# Fitting a nanobody to an alpha/beta hydrolase

How does a protein grip a surface that is mostly greasy but still has polar groups to satisfy? This site, on an alpha/beta hydrolase from Lacticaseibacillus, presents strands rich in valine, isoleucine and alanine, with aromatic and charged residues nearby. A binder has to cover the nonpolar side chains while accommodating the backbone that runs between them.

The target, which may be one domain of the enzyme: MAQQLNLYYDDIHQLALDLYAPRGAAKAGIIMIHGGGWFRGDKRKEADWAKRLNDRDFFVIAPNYRENTAGHWPAPLVDMDRLWTWIQKRDLPFNKRAIAAVGGSAGGNMAVEMAIKYGIPAVSSVAF

The starting nanobody: EVQLVESGGGLVQAGGSLRLSCVASGIIDELLFMAWYRQPPGNERDWVATILLEMTSYADSVKGRFTVSRDNAKNTLYLQMNSLEPEDTATYYCWDLVNAIWGQGTLVTVSS

Computed backbone of the complex, before any changes:
Amino acid sequence: MAQQLNLYYDDIHQLALDLYAPRGAAKAGIIMIHGGGWFRGDKRKEADWAKRLNDRDFFVIAPNYRENTAGHWPAPLVDMDRLWTWIQKRDLPFNKRAIAAVGGSAGGNMAVEMAIKYGIPAVSSVAF
Amino acid sequence: EVQLVESGGGLVQAGGSLRLSCVASGIIDELLFMAWYRQPPGNERDWVATILLEMTSYADSVKGRFTVSRDNAKNTLYLQMNSLEPEDTATYYCWDLVNAIWGQGTLVTVSS
Repeated sequence: MAQQLNLYYDDIHQLALDLYAPRGAAKAGIIMIHGGGWFRGDKRKEADWAKRLNDRDFFVIAPNYRENTAGHWPAPLVDMDRLWTWIQKRDLPFNKRAIAAVGGSAGGNMAVEMAIKYGIPAVSSVAF
Repeated sequence: EVQLVESGGGLVQAGGSLRLSCVASGIIDELLFMAWYRQPPGNERDWVATILLEMTSYADSVKGRFTVSRDNAKNTLYLQMNSLEPEDTATYYCWDLVNAIWGQGTLVTVSS
């Protein structure tokens, strides 16, 4: 198991991501987007899901993003655009054409928005 | 070699139903992460539905009308489409994330 924590994809807003690599060759990449209130939520849920996905040979990218109220939309979508650019430019150990987004609550909304914008598959589920 | 073959498309009147199938051949592992897309005539390909493990998600335009499911014993992904509307007219494609492959598509035409 290989982890890289707190890689910055946006220095201006101090937005970071974590990478979770499977033991073997990665079959695909999954952007795992937390729901709103992660700072109050259970970080063990993120680690548990990353392990479950790594055990199925998925490479996991777990970003933070700017959470906002209804008056601050669309800052999280701008963050996802910056994240997408970071992913496309970085040498990651999976086929970048095999990439999907998953998340729960607000993270699930973000995953669906990425599906619409980038044409990647998405899952929005409370299980995340 | 891995292949995906869609079937079940056709002409149907508005309000009708169709079930699409996507049969995977050459796959030795469980179908873990699969999706349906559609391409309306003259338009871009749009995401429709996803299944990952036991979890499913749908585009807003099809929620409540379409259901994705999987039968791993038959290596088949299904899309049940109910209450079809003319706007659902498209070529439907299945996609397998793990193998990064598309099917060749099946045409659905919904007449008013």

All structures here are computed, as is every verdict on whether an edit helps or hurts binding. Residues are numbered sequentially along each chain, not by an antibody scheme. Each step edits the running best, initially the starting nanobody.

## Step 1: Ser57Val and Leu97Ala

The prediction for Ser57Val with Leu97Ala is severely impaired binding. In the starting binder, Ser57 of CDR2 touches target Val123 and hydrogen-bonds to the backbone of target Ser124. Leu97 of CDR3 covers target Ala28, Ala98, Ile99 and Ala100. The variant, short of one hydroxyl and three of leucine's carbons, has no reliable bound arrangement. Either loss could be responsible, and neither edit is kept.

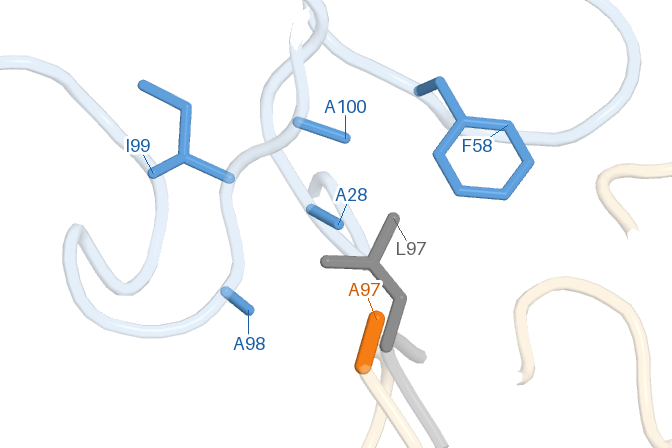
Leu97Ala near target Ala28, Phe58, Ala98, Ile99 and Ala100, with the old side chain gray, the new one orange and target residues blue. Only one of the repeated predictions is pictured each time, with dashes for its possible hydrogen bonds; the text follows the consensus of the predictions, so the two can differ.

## Step 2: Trp95Tyr and Leu97Ile

Trp95Tyr and Leu97Ile, both in CDR3, are together predicted to harm binding. Tyr95 keeps tryptophan's contact with target Pro121 and adds a hydrogen bond to the backbone of target Arg97. Ile97, however, leaves leucine's four partners for target Pro121, while binder Phe33 loses target Val102 and Pro121. Lost packing may outweigh the new bond, and the pair is dropped.

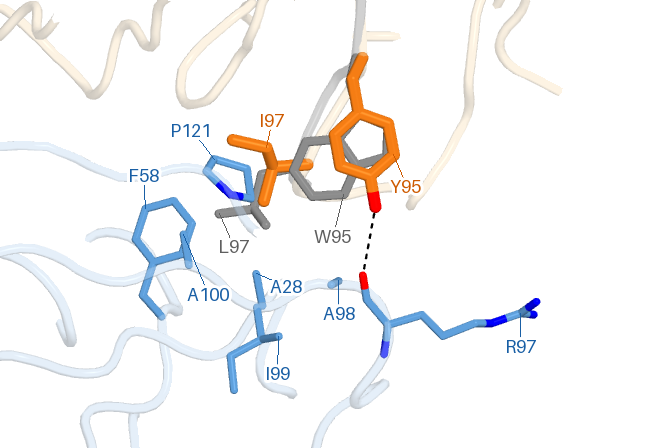
Leu97Ile and Trp95Tyr near target Arg97, Ala98, Ile99, Ala100 and Pro121.

## Step 3: Ser57Arg

Introducing Ser57Arg is expected to lower binding. The long, charged arginine lies against target Ser125, giving up serine's contact with target Val123 and its backbone hydrogen bond. In the binder's framework, Tyr37 loses its hydrogen bond and packing with target Gly119, and Trp47 loses target Val112. A poor fit at this one position seems to loosen its surroundings too, so serine stays.

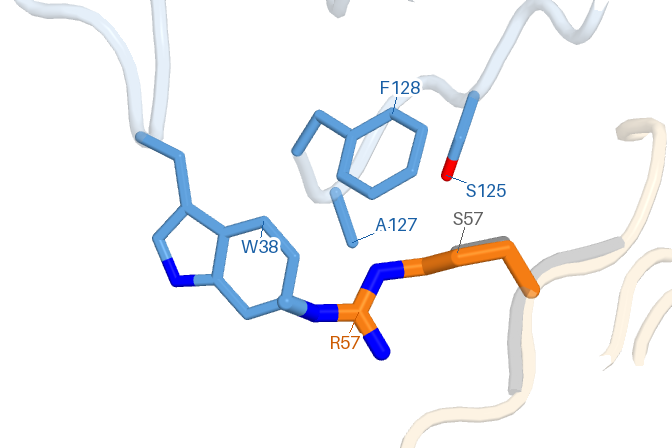
Ser57Arg near target Trp38, Ser125, Ala127 and Phe128, with the old binder laid onto the new pose.

## Step 4: Leu53Phe and Ser57Asp

Relative to the running best, Leu53Phe with Ser57Asp makes the modelled interaction far weaker. In CDR2, binder Leu53 only grazes the target, whereas Phe53 rests against target Leu53 and Arg56. Asp57 preserves the hydrogen bond to target Ser124 and the contact with target Val123, though binder Trp47 loses target Ala122.

These contacts hardly explain so large a drop. Partly burying aspartate's charge is one possible cost, but the edits are not separated, and both are discarded.

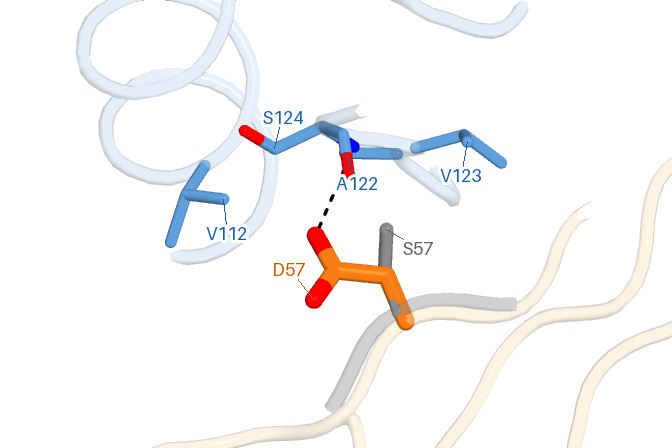
Ser57Asp near target Val112, Ala122, Val123 and Ser124.

## Step 5: Leu32His and Ala35Asp

With Leu32His and Ala35Asp, the binder is predicted to hold the target much less firmly. Leu32 of CDR1 lies against target Arg56 and Phe58, and binder Ala35 just brushes target Pro121. Both replacements bring polar groups, which are costly to strip of water, toward largely nonpolar contacts. That may be why no dependable complex emerges. The running best is unchanged.

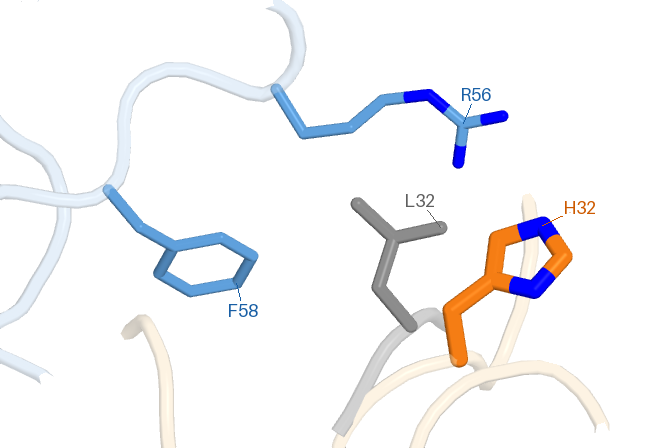
Leu32His near target Arg56 and Phe58, with the variant laid onto the earlier design's pose.

## Step 6: Leu52Phe and Ser57Met

When it comes to Leu52Phe with Ser57Met, predicted binding gets much worse. The original CDR2 residues both touch target Val123. Enlarging them together could crowd that spot, and methionine has no hydroxyl to offer the backbone of target Ser124. The variant's placement is too uncertain to tell which matters, and it is set aside.

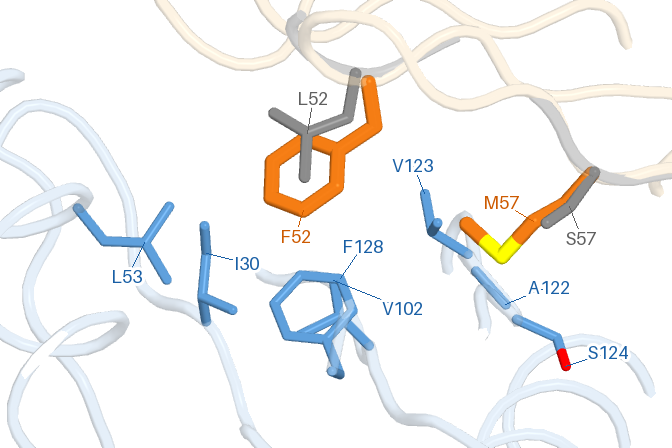
Ser57Met and Leu52Phe near target Ile30, Val102, Val123, Ser124 and Phe128, with the variant laid onto the earlier design's pose.

## Step 7: Ser57Phe and Val98Leu

The computed result of Ser57Phe with Val98Leu is impaired binding. In CDR3, Leu98 keeps valine's partners, target Lys27 and Phe58. Phe57 trades serine's contacts, including the hydrogen bond, for packing against target Ser125, Ala127 and Phe128. The binder shifts: its Tyr37 now bonds to the backbone of target Ala122 instead of Gly119, and its Phe33 loses target Pro121. This pair is not carried forward.

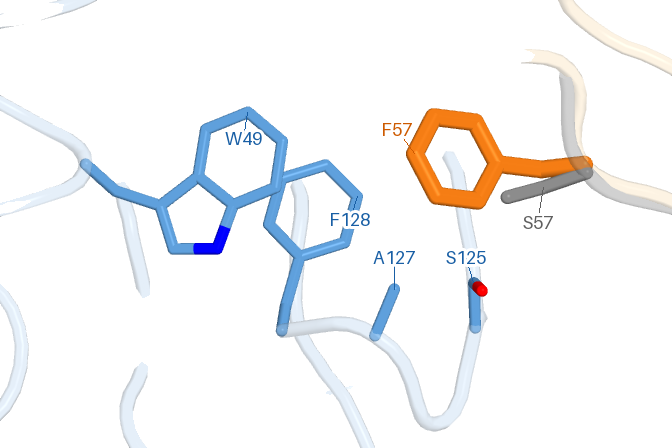
Ser57Phe near target Trp49, Ser125, Ala127 and Phe128, with the old binder laid onto the new pose.

## Step 8: Leu32Ile and Ser57Thr

For predicted binding, Leu32Ile with Ser57Thr is beneficial. Threonine is serine plus a methyl group, and Thr57 keeps the backbone hydrogen bond to target Ser124 while extending its packing from target Val123 to Ala122 and Ser124. Ile32 retains target Phe58, though not Arg56 in this model.

Nearby, binder Thr50 gains target Pro121 and binder Met55 gains target Val123, while binder Phe33 loses target Val102 and binder Trp95 loses target Pro121. A snugger CDR2 is a plausible explanation, but neither edit can claim the credit alone. The pair becomes the running best.

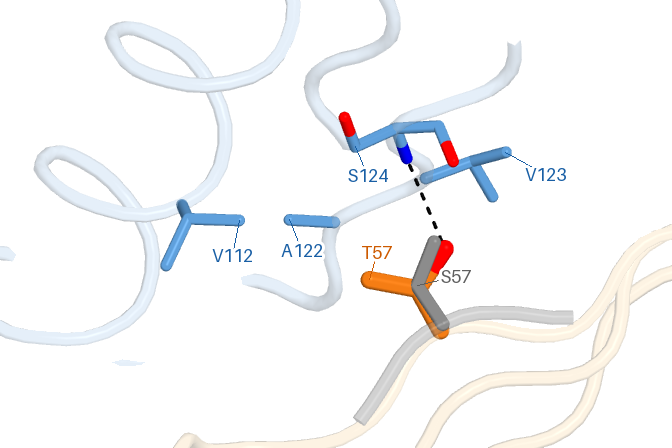
Ser57Thr near target Val112, Ala122, Val123 and Ser124.

## Step 9: Met55Leu

Introducing Met55Leu should lower binding, according to the prediction. Both side chains at this CDR2 position touch target Val123, Ser125 and Phe128, and the only contact lost is between binder Trp47 and target Val112. The contacts say little about why. Flexible, unbranched methionine may simply follow this surface better, and it is retained.

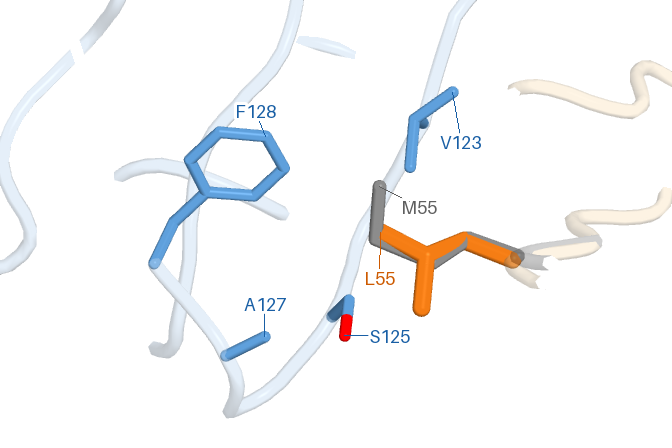
Met55Leu near target Val123, Ser125, Ala127 and Phe128.

## Step 10: Ala100Ile

Against the running best, Ala100Ile makes the computed interaction weaker. Binder Ala100, in CDR3, only skims target Asn95 and Ala98, whereas isoleucine presses against both and against target Arg97. Added contact therefore does not explain the result, unless a greasy group is a poor neighbour for this largely polar loop. Alanine stays.

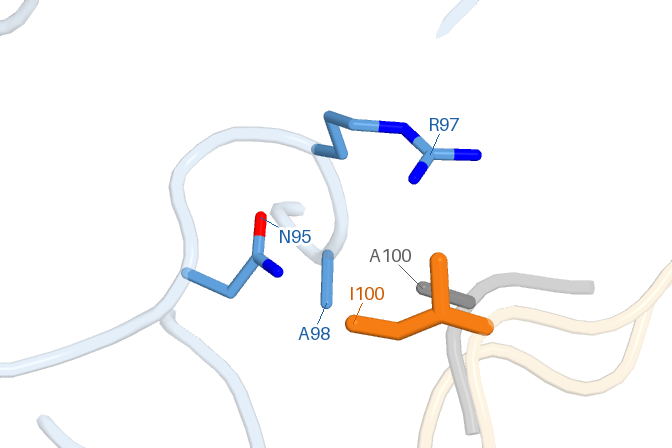
Ala100Ile near target Asn95, Arg97 and Ala98.

## Step 11: Val98Leu

With Val98Leu alone, the binder is expected to hold the target more firmly. Leucine reaches one carbon further than valine, keeping target Lys27 and Phe58 and adding target Asp57. Binder Leu97 exchanges target Ala28 for Phe58, and binder Phe33 regains target Val102. Fuller packing around the target's phenylalanine is a likely reason, and the edit joins the running best.

The same edit appears in step 7, which suggests that Ser57Phe causes the drop there, although the backgrounds differ.

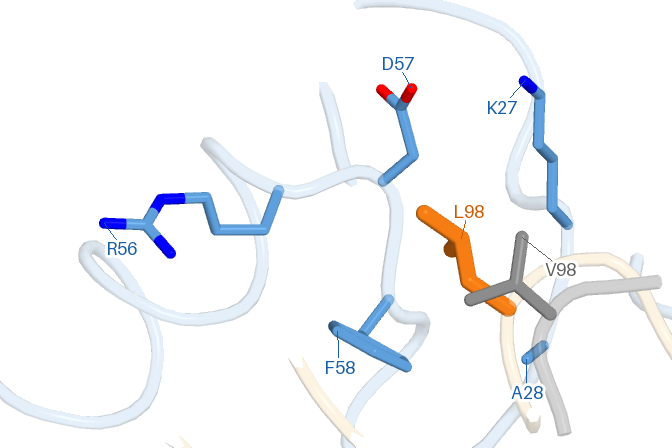
Val98Leu near target Lys27, Ala28, Arg56, Asp57 and Phe58.

## Step 12: Thr50Phe

As for Thr50Phe, modelled binding gets far worse. Thr50 of CDR2 sits against target Pro121, Ala122 and Val123 and hydrogen-bonds to the backbone of that alanine. A phenyl ring needs much more room and has no hydroxyl, either of which could explain why the variant finds no convincing placement. Threonine remains.

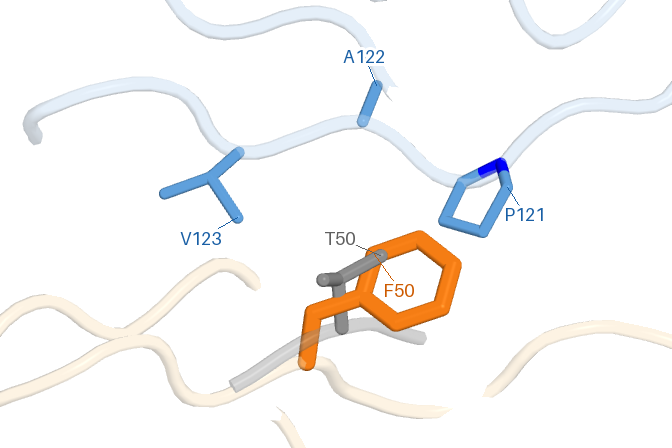
Thr50Phe near target Pro121, Ala122 and Val123.

## Step 13: Ile32Val and Thr57Ile

The prediction for Ile32Val with Thr57Ile is sharply impaired binding. In the running best, Ile32 now touches both target Arg56 and Phe58, and valine shortens that reach. Isoleucine at binder position 57 replaces threonine's hydroxyl with an ethyl group beside target Ser124. The complex cannot be modelled with confidence, and both edits are dropped.

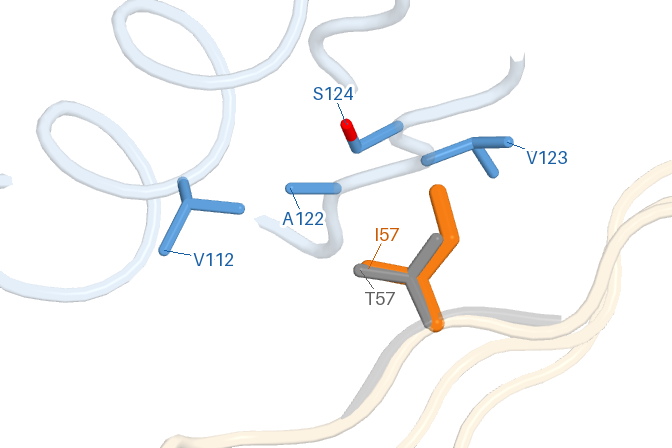
Thr57Ile near target Val112, Ala122, Val123 and Ser124, with the variant laid onto the earlier design's pose.

## Step 14: Thr57Ile

On its own, Thr57Ile is predicted to be very harmful to binding. Again there is no trustworthy complex, so this edit suffices to explain step 13, leaving the effect of Ile32Val unknown. Isoleucine branches as threonine does but is larger and wholly nonpolar. The inference is that packing on target Ala122 and Val123 needs to come with a compact polar group for the backbone of target Ser124. Thr57 stays.

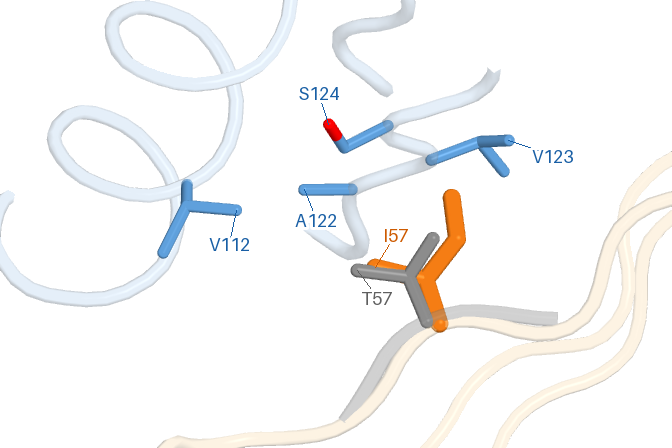
Thr57Ile as a single edit near target Val112, Ala122, Val123 and Ser124, with the variant laid onto the earlier design's pose.

## Step 15: Thr57Trp

Introducing Thr57Trp is expected to lower binding greatly. Tryptophan can donate a hydrogen bond, but from a broad, rigid ring that is unlikely to fit where threonine meets target Ala122, Val123 and Ser124. The variant yields no reliable binding geometry and is not kept.

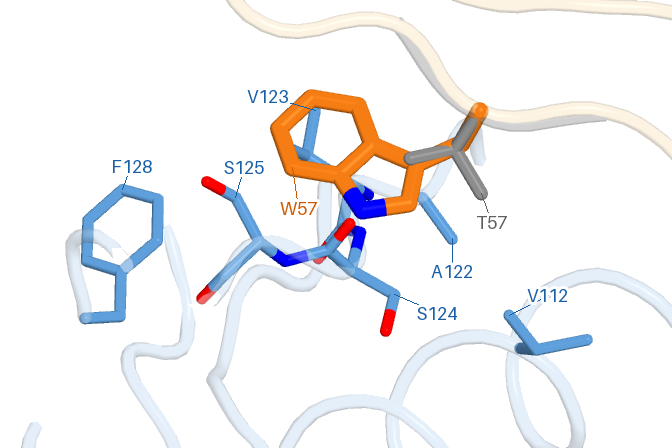
Thr57Trp near target Ala122, Val123, Ser124, Ser125 and Phe128, with the variant laid onto the earlier design's pose.

## Step 16: Phe33Tyr and Thr56Ile

Relative to the running best, Phe33Tyr with Thr56Ile makes the predicted interaction much weaker. Phe33 of CDR1 nestles among target Ile30, Phe58, Ala100, Val102, Pro121 and Val123, and tyrosine loses both valines. In CDR2, Thr56 lightly touches target Ser124, while Ile56 makes no consistent contact. Binder Thr57 also loses target Ala122, though binder Leu97 regains target Ala28.

Tyrosine's hydroxyl may be unwelcome in so nonpolar a pocket, but its effect is not isolated. Both edits are discarded.

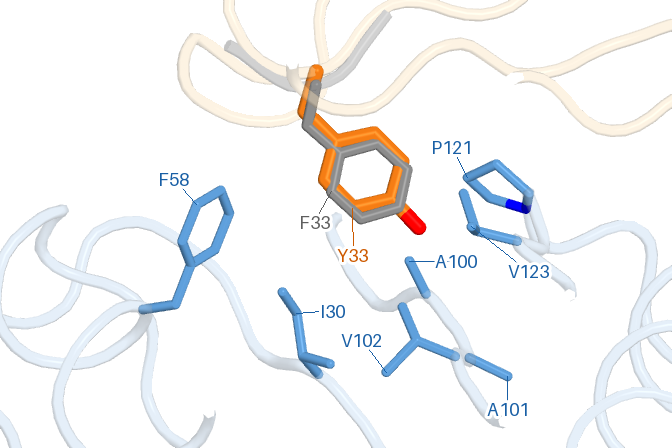
Phe33Tyr near target Ile30, Phe58, Ala100, Val102, Pro121 and Val123.

## Step 17: Leu97Asn

With Leu97Asn, the modelled binder holds the target less firmly. Asparagine resembles leucine in outline but ends in a polar amide, and it merely grazes target Phe58, Ala98, Ile99 and Ala100, where leucine sits closely. Binder Ala35 gains target Pro121, but binder Phe33 loses target Val102 and binder Trp47 loses target Val112 and Pro121. This patch appears to need hydrocarbon with leucine's reach, and Leu97 stays.

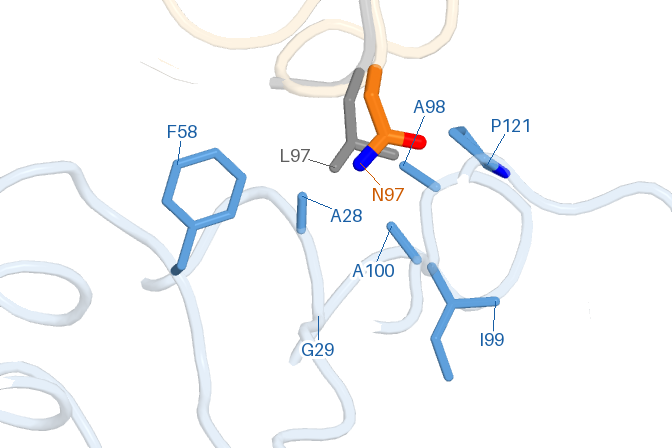
Leu97Asn near target Ala28, Phe58, Ala98, Ile99, Ala100 and Pro121.

## Step 18: Ile32Tyr and Thr57His

When it comes to Ile32Tyr with Thr57His, computed binding gets much worse. Rings replace compact side chains at two places, one against target Arg56 and Phe58 and the other against target Ala122, Val123 and Ser124. Crowding at either could account for the lack of a credible complex. The running best stands.

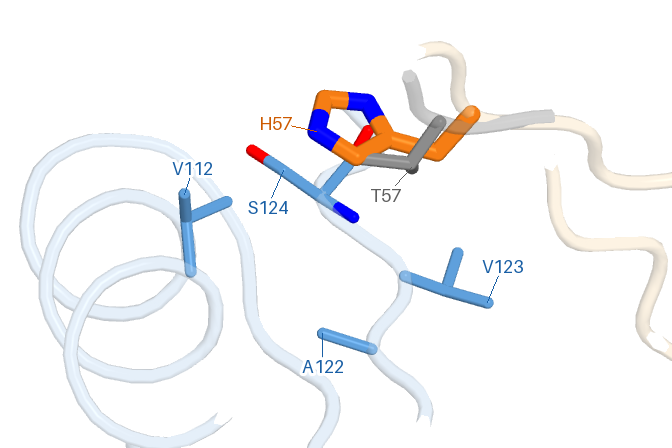
Thr57His near target Val112, Ala122, Val123 and Ser124, with the variant laid onto the earlier design's pose.

## Leu32Ile, Ser57Thr and Val98Leu together

The best design overall carries the edits from steps 8 and 11. It is predicted to bind far better than the starting nanobody, and its interface is modelled with confidence.

Its sequence: EVQLVESGGGLVQAGGSLRLSCVASGIIDELIFMAWYRQPPGNERDWVATILLEMTTYADSVKGRFTVSRDNAKNTLYLQMNSLEPEDTATYYCWDLLNAIWGQGTLVTVSS

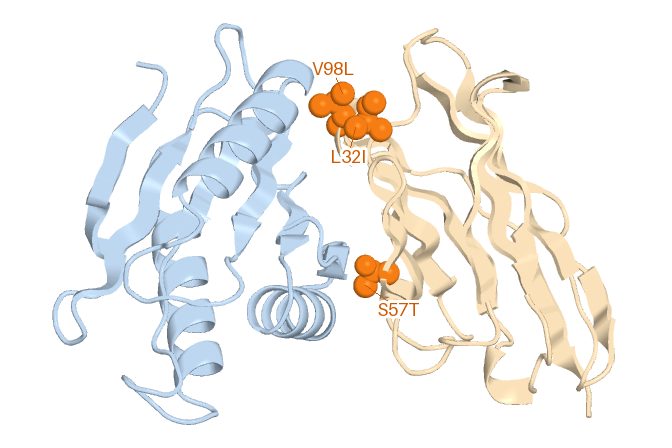
The whole final complex, with the target pale blue, the binder pale orange and the side chains that differ from the start as orange spheres.

## What this target wants from a binder

The predictions favor close nonpolar packing around target Phe58 and the neighbouring strands. Binder Phe33 occupies the central pocket, Leu97 covers target Ala98 through Ala100, and Ile32 and Leu98 add to the cover on target Phe58. Leucine is preferred to asparagine at binder position 97 and to valine at 98, and methionine to leucine at 55, beside target Phe128.

Along the target strand from Ala122 to Ser124, they favor small, neutral, hydroxyl-bearing residues: binder Thr50 and Thr57 each combine packing with a hydrogen bond to the backbone. Framework residues Tyr37 and Trp47, never edited here, complete the modelled grip at target Gly119 and at target Val112 and Ala115, respectively.

The predictions argue against bulky, charged or purely nonpolar side chains at binder position 57, a phenyl ring at 50, polar groups in the greasy patches, and isoleucine at 100 beside the target's polar loop. What they favor is a modest gain in reach that leaves the backbone hydrogen bonds in place.